# Substitutions in a minibinder against a YciI family protein

The surface covered by this binder was a largely helical, highly charged patch of a YciI family protein from Actinomycetes, with glutamates and arginines surrounding a few alanines. The 83-residue minibinder laid two helices across it.

Target sequence: MYVVKLTYPADLTEIDARLSEHVAWLEEQYAAERLLASGRQEPRLGGMLLFASISREELDAALARDPFAEVAEYEVTKFLASKTHEALAAFRDEQS

Starting binder: SEEEREERREALYRILRTDAAYIAKYKEARRNPDAFPSEEARRRLLRRAERFYAILVELARKASASEEEFEELLEKLRELLYN

Modelled complex:
Amino acid sequence: MYVVKLTYPADLTEIDARLSEHVAWLEEQYAAERLLASGRQEPRLGGMLLFASISREELDAALARDPFAEVAEYEVTKFLASKTHEALAAFRDEQS
Amino acid sequence: SEEEREERREALYRILRTDAAYIAKYKEARRNPDAFPSEEARRRLLRRAERFYAILVELARKASASEEEFEELLEKLRELLYN
């Protein structure tokens, strides 16, 4: 899996201006079965995205289309989820 | 390596297949500004589409064993995204 941490600027004006477009993008990623979970941080410093183990190139192409990409910072961590809750069994990574 | 090139070619194909609706929306954005709630929304989509295209070009380069093969893939991308 990939864990993608979004960090917002202190002024949320540009984030809020793009929020509905961002939600539409999330829906596309869920429909494409690339995105597994998404949520905001508390406090509202950013968001967290959990992606399936697609190729990095596919991830980068998906993130490039996020309306937040112009105004937020992204940190990508490759996470080898060899053990998961049964609800996520289909997305389990192979052990190295 | 040949295996890596195959993986990248398959990734490129999956993106183009899976994101067909986005590609159609990008083409509409270039052709018809009235399809958008504002010129700002249209311009934002066009900028994102440019970044998306740049990533596909780089993926096509990494998927190619030769300059000739790369140019063939690039021409197909141009036709798909701009025609």
């Amino acid at each position: 899996m990939y864990v993608v941490k979004l960090t917002y600027p202190a002024d949320l004006t540009e984030i809020d201006a793009r929020l509905s477009e961002h939600v539409a993008w999330l829906e596309e990623q869920y429909a494409a079965e690339r995105l597994l979970a998404s949520g905001r941080q508390e406090p509202r410093l950013g968001g967290m995205l959990l992606f399936a183990s697609i190729s990095r190139e596919e991830l980068d192409a998906a993130l490039a289309r996020d309306p937040f990409a112009e105004v937020a910072e992204y940190e990508v961590t490759k996470f080898l989820a060899s053990k998961t809750h049964e609800a996520l069994a289909a997305f389990r990574d192979e052990q190295s | 390596s040949e295996e890596e090139r195959e993986e990248r070619r398959e990734a490129l194909y999956r993106i183009l297949r899976t994101d067909a609706a986005y590609i159609a929306k990008y083409k509409e954005a270039r052709r018809n500004p009235d399809a958008f709630p504002s010129e700002e929304a249209r311009r934002r989509l066009l900028r994102r589409a440019e970044r998306f295209y740049a990533i596909l070009v780089e993926l096509a380069r990494k998927a190619s064993a030769s300059e000739e093969e790369f140019e063939e893939l690039l021409e197909k991308l141009r036709e798909l995204l701009y025609n």

All structures and binding effects here were computed from modelled interfaces, and none was measured. Each mutant was compared with the template, meaning the best design up to that point. Substitutions always refer to the binder.

## Helix 2 near target Arg65

The first mutant was R48A. Binder Arg48 had formed a salt bridge with target Glu21, hydrogen-bonded to the backbone of Arg65 and rested against Arg65 and Pro67. Once R48A was in the sequence, predicted affinity was higher, and this became the template. The alanine only grazed target Ala64 and Arg65, but binder Arg47 now lay against target Glu70, and binder Arg51 formed a salt bridge with it. Removing a long side chain probably let these neighbours settle.

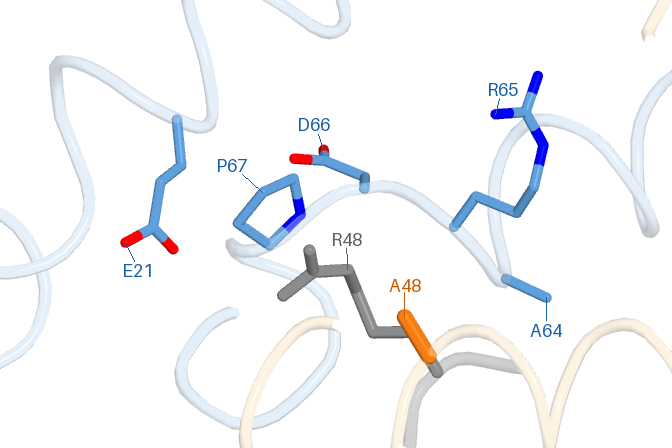
R48A near target Glu21, Arg65 and Pro67, with the old side chain gray, the new one orange and target residues blue. Only one of the repeated predictions is pictured each time, with dashes for its possible hydrogen bonds; the description keeps to bonds found in a majority of the models.

R51V replaced an arginine that touched target Ala64, hydrogen-bonded to its backbone and paired with Glu70. In the model, it seemed to diminish affinity sharply. Valine kept only the Ala64 packing, and binder Arg47 no longer lay against Glu70. A short hydrocarbon presumably could not stand in for arginine's charge and hydrogen bonding.

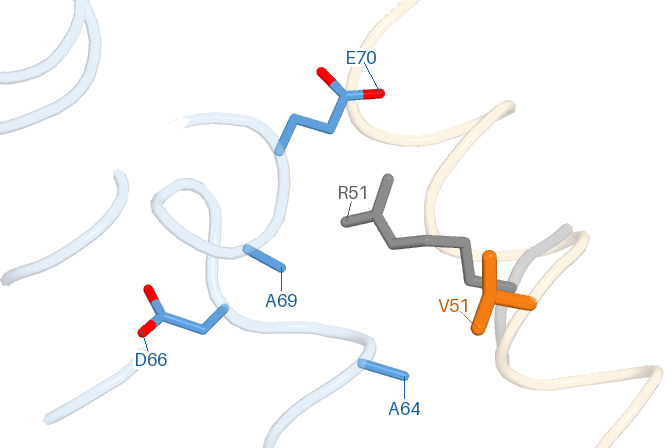
R51V with target Ala64, Asp66, Ala69 and Glu70.

Y53F removed the hydroxyl from a tyrosine with no steady target contact. Binding held steady, per the model, and the template was kept. Phenylalanine made no lasting contact either, although binder Ala48 moved against target Arg65.

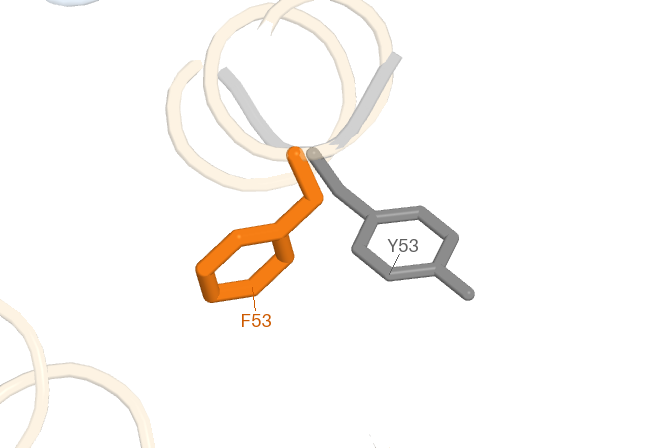
Y53F, with no target residue close enough to draw.

## Along both contact helices

The next mutant combined Y22F and I55T. Binder Tyr22 had leaned on target Arg65, and binder Ile55 on target Asp60 and Ala61. The pair appeared to boost predicted binding and was carried forward. Phe22 stayed on Arg65, while Thr55 kept just Ala61. Binder Ala48 closed on target Arg65, and binder Arg51 gained packing against Glu70 and a hydrogen bond to the Asp66 backbone. The helices may have seated more closely, but neither substitution could be credited alone.

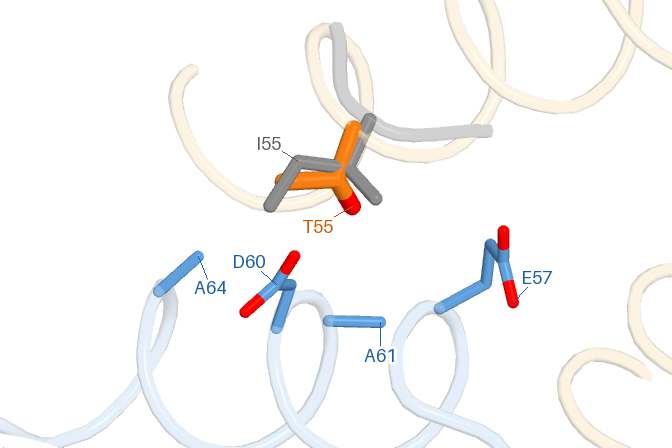
I55T with target Glu57, Asp60, Ala61 and Ala64.

R44E reversed the charge of a residue that paired with target Glu21 while lying against the similarly charged target Arg18. This variant behaved as a compromised binder in the prediction and was dropped. Glu44 touched target Glu21 and Pro67, placing its negative charge near both Glu21 and Glu70. Those acids apparently mattered more than escaping Arg18.

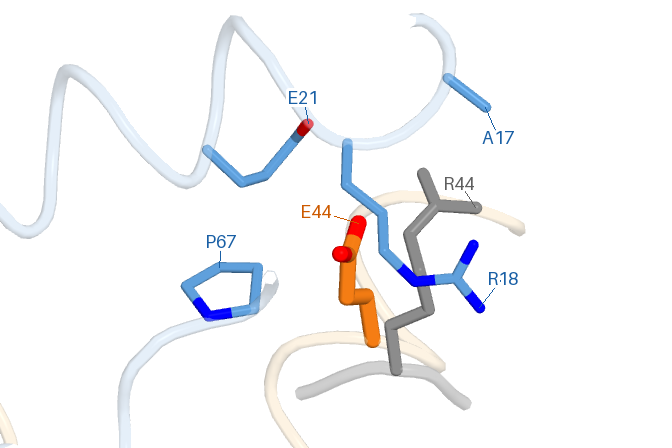
R44E with target Ala17, Arg18, Glu21 and Pro67.

L59I altered a leucine resting on target Glu57. In this model, it left the design better at binding the target, and it joined the template. Isoleucine kept that contact, and binder Thr55 now reached target Asp60. Branching closer to the backbone may have improved the local fit.

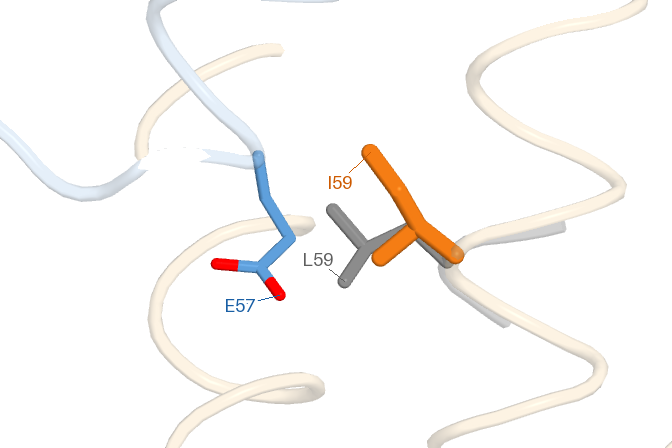
L59I beside target Glu57.

T18I changed a threonine that sat against target Arg34. With it in the sequence, expected affinity was essentially unchanged, so threonine stayed. Isoleucine made the same contact, suggesting that either branched side chain would serve.

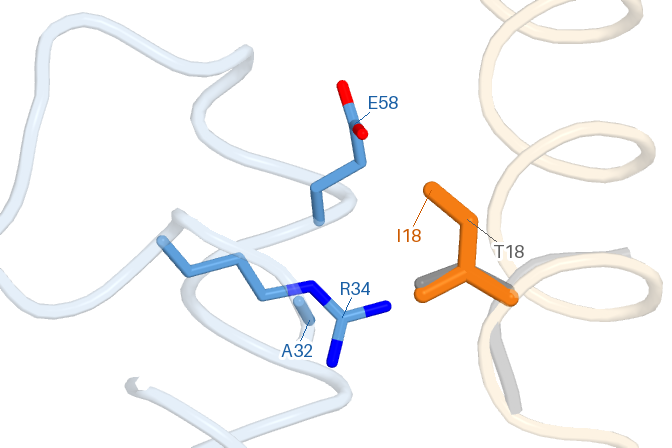
T18I with target Ala32, Arg34 and Glu58.

R8H and R51G came together. Binder Arg8 had lain along target Glu57 in a salt bridge. Binder Arg51 had touched target Ala64, Ala69 and Glu70, paired with Glu70, and hydrogen-bonded to the Ala64 and Asp66 backbones. The combination seemed to diminish predicted affinity greatly and was discarded. His8 still touched Glu57, now with a hydrogen bond, but Gly51 hardly reached Ala64, and binder Thr18 left target Arg34. Given R51V, losing Arg51 was the likelier cause, though R8H was never tested alone.

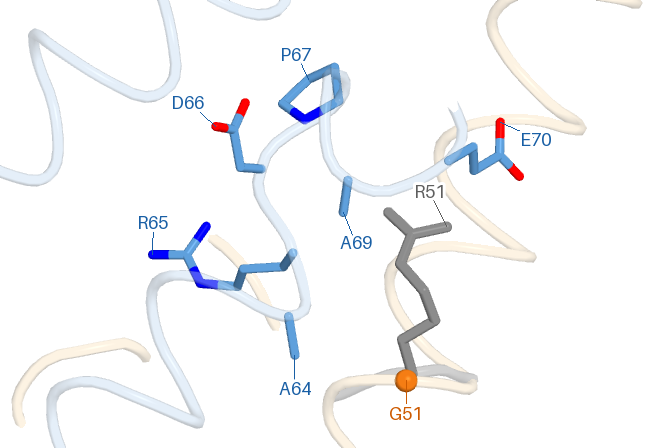
R51G with target Ala64, Arg65, Asp66, Pro67, Ala69 and Glu70.

## The flanks of the helices

Y53F was tried again on the updated template, where Tyr53 still lacked a steady partner. Modelled binding stayed level, and the substitution was not kept. Phe53 likewise remained clear of the target.

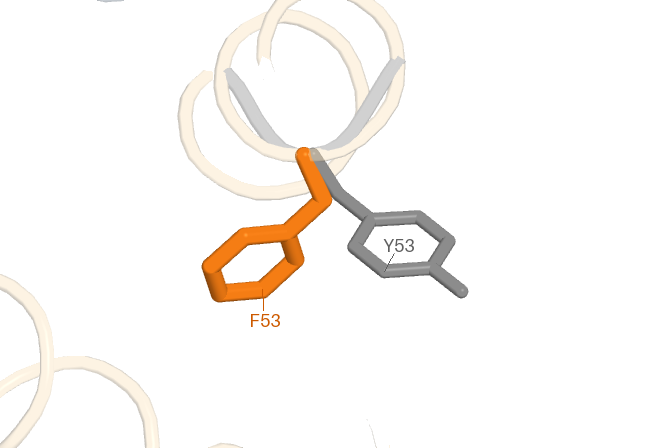
Y53F on the later template, with no target residue near enough to show.

E58S shortened the binder's own Glu58, which had no stable target contact. The calculation suggested it was neutral, and the template stood. Serine found no partner either, so this charge probably contributed little.

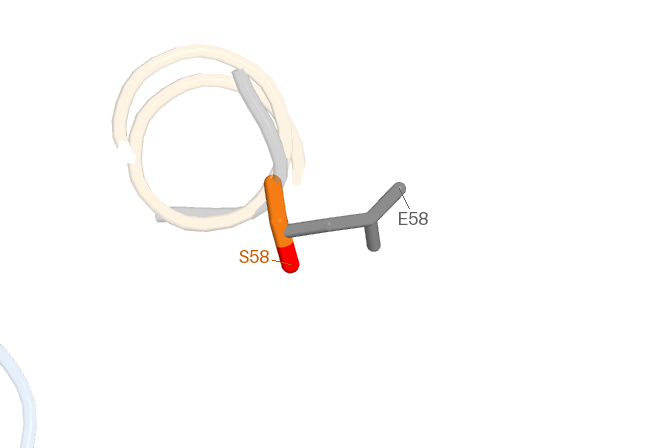
Binder E58S, with no target residue within drawing range.

Y13R replaced another tyrosine without a lasting target contact. The variant behaved as a binder equivalent to the template in the model and was set aside. Arg13 also failed to engage, so extra positive charge seemed of little use without an acid in reach.

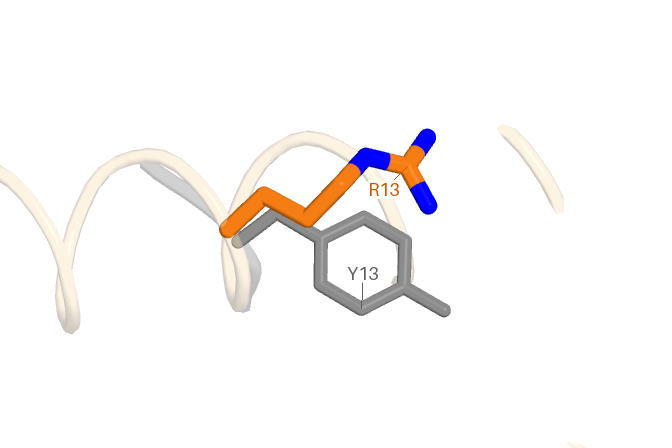
Y13R, with no target residue close enough to appear.

## Around target Arg34, Arg65 and Glu70

A48E put an acid where alanine nestled against target Arg65. In this model, it left the design far worse at binding, and it was rejected. Glu48 formed no salt bridge and merely brushed target Ala64, Arg65 and Pro67, while binder Arg44 moved away from target Arg18. The site probably lacked room for it.

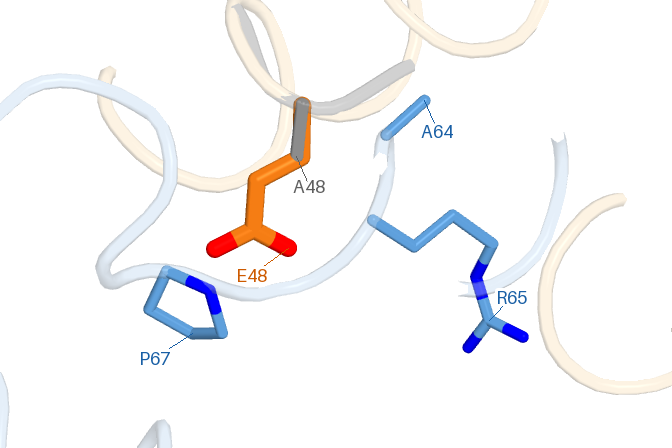
A48E with target Ala64, Arg65 and Pro67.

D19I was paired with F52Y. Binder Asp19 had bridged target Arg34 and Arg65, and binder Phe52 had covered target Ala61 and Arg65. Once both were in, predicted affinity was much lower, and neither was kept. The model could not place the binder reliably, so no new contacts could be read. Lost salt bridges or a poorly accommodated hydroxyl could each have contributed.

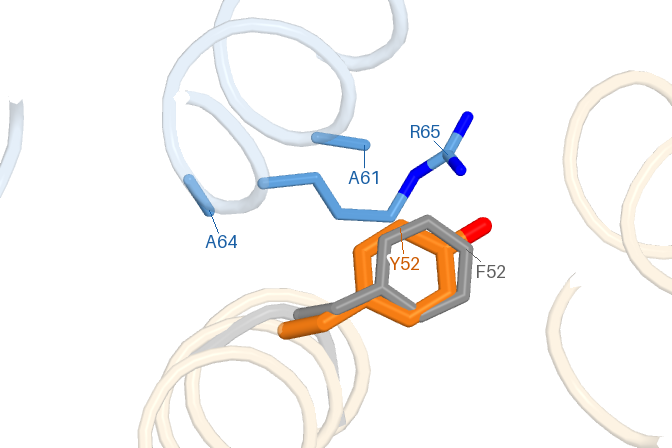
F52Y with target Ala61, Ala64 and Arg65.

R51L swapped the arginine holding target Glu70 and the Ala64 and Asp66 backbones for a sizeable hydrophobe. It seemed to weaken modelled affinity severely, so Arg51 stayed. Leucine only skimmed target Ala64 and Ala69, and binder Arg44 and Arg47 drew away from target Arg18. As with valine and glycine, the missing guanidinium group was the likely problem.

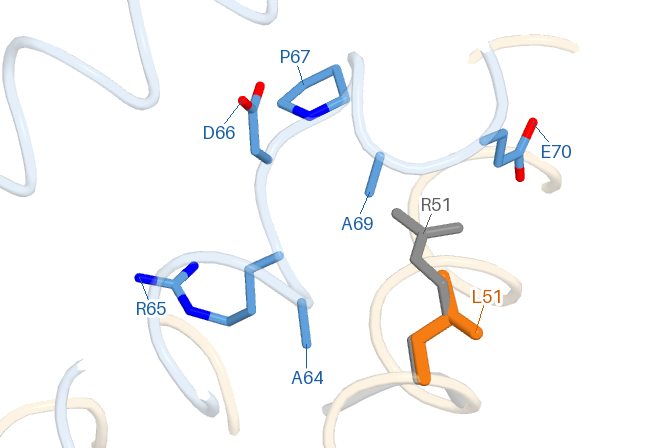
R51L with target Ala64, Arg65, Asp66, Pro67, Ala69 and Glu70.

D19R reversed the charge that paired with target Arg34 and Arg65. Binding dropped steeply, per the model, and the mutant was discarded. Again no trustworthy pose emerged. An arginine facing these arginines would likely be repelled, and losing the acid could explain the earlier double mutant without implicating F52Y.

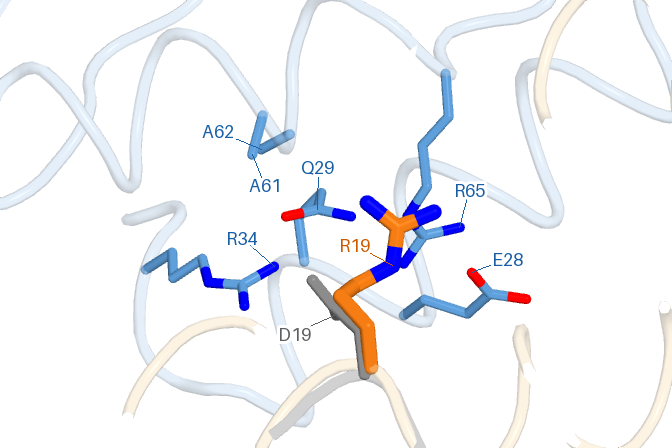
D19R laid onto the earlier design's pose, with target Glu28, Gln29, Arg34, Ala61, Ala62 and Arg65.

A48K put a long, positive side chain in place of the alanine touching target Arg65. It appeared to compromise predicted binding badly and was not adopted. Lysine made only glancing contact with target Glu21, Ala64, Arg65 and Pro67, and binder Arg44 lost touch with target Arg18. With arginine, glutamate and lysine all trailing alanine, size looked more important than the sign of the charge.

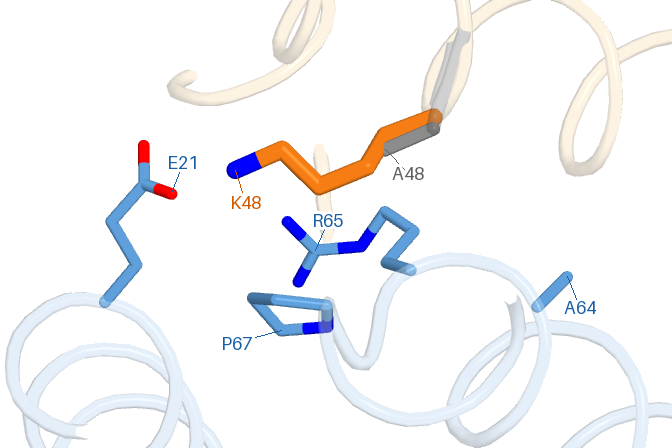
A48K with target Glu21, Ala64, Arg65 and Pro67.

## Helix 1 beside target Glu57

A11R enlarged an alanine that lay just within reach of target Ser55, Glu57 and Glu58. The variant behaved as a poorer binder in the model and was dropped. Arg11 pressed against Ser55 and formed a salt bridge with Glu57, but binder Thr18 lost target Arg34 and binder Thr55 lost target Asp60. Its bulk may have shifted the helices, costing more than the new pair gave.

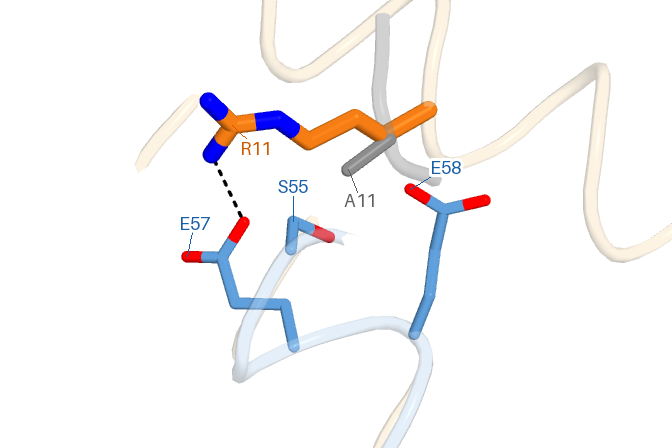
A11R with target Ser55, Glu57 and Glu58.

A11N replaced the same lightly touching alanine with a mid-sized amide. In this model, it left the design no better or worse at binding, and alanine stayed. Asn11 hydrogen-bonded to target Glu57, apparently small enough to fit but with no net benefit.

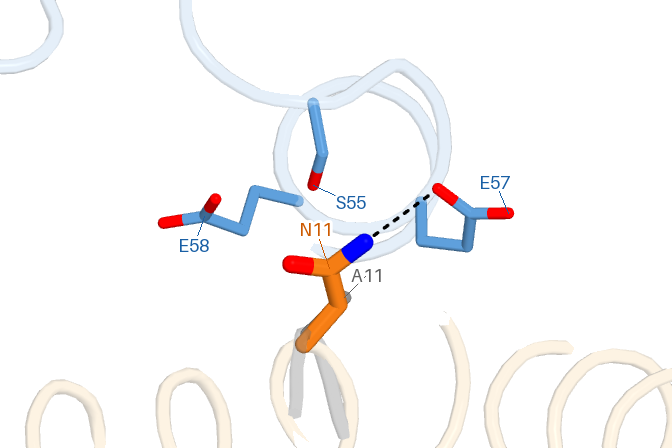
A11N with target Ser55, Glu57 and Glu58.

## What this surface favored

The best design carried Y22F, R48A, I55T and L59I. It was predicted to bind far better than the starting sequence, with a confidently modelled interface.

Final binder: SEEEREERREALYRILRTDAAFIAKYKEARRNPDAFPSEEARRRLLRAAERFYATLVEIARKASASEEEFEELLEKLRELLYN

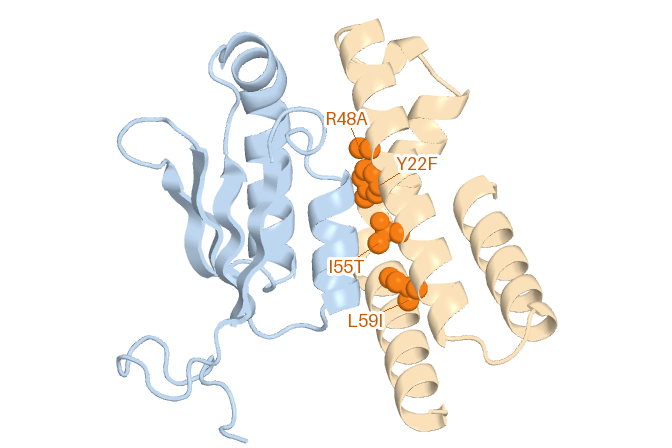
The final complex, with the target pale blue, the binder pale orange and side chains that differ from the start as orange spheres.

The predictions favored an acid at binder position 19, facing target Arg34 and Arg65, and an arginine at 51, holding target Glu70 and the nearby backbone. Position 48 did best with a small alanine, and position 44 preferred arginine to glutamate beside target Glu21. Binder Arg8, Arg14 and Arg47 paired with target Glu57, Glu58 and Glu70 respectively, though none was tested alone.

Among the packing residues, the models favored isoleucine at binder 59, and phenylalanine at 22 together with threonine at 55. Binder Ile15 and Phe52 covered target Ala61 in the best design, while binder positions 13, 18, 53 and 58 tolerated the substitutions tried.

The changes to avoid, by these predictions, were removing the charge at binder 19 or 51, placing an acid at 44, and putting long side chains at 48 or 11, even where they offered a salt bridge.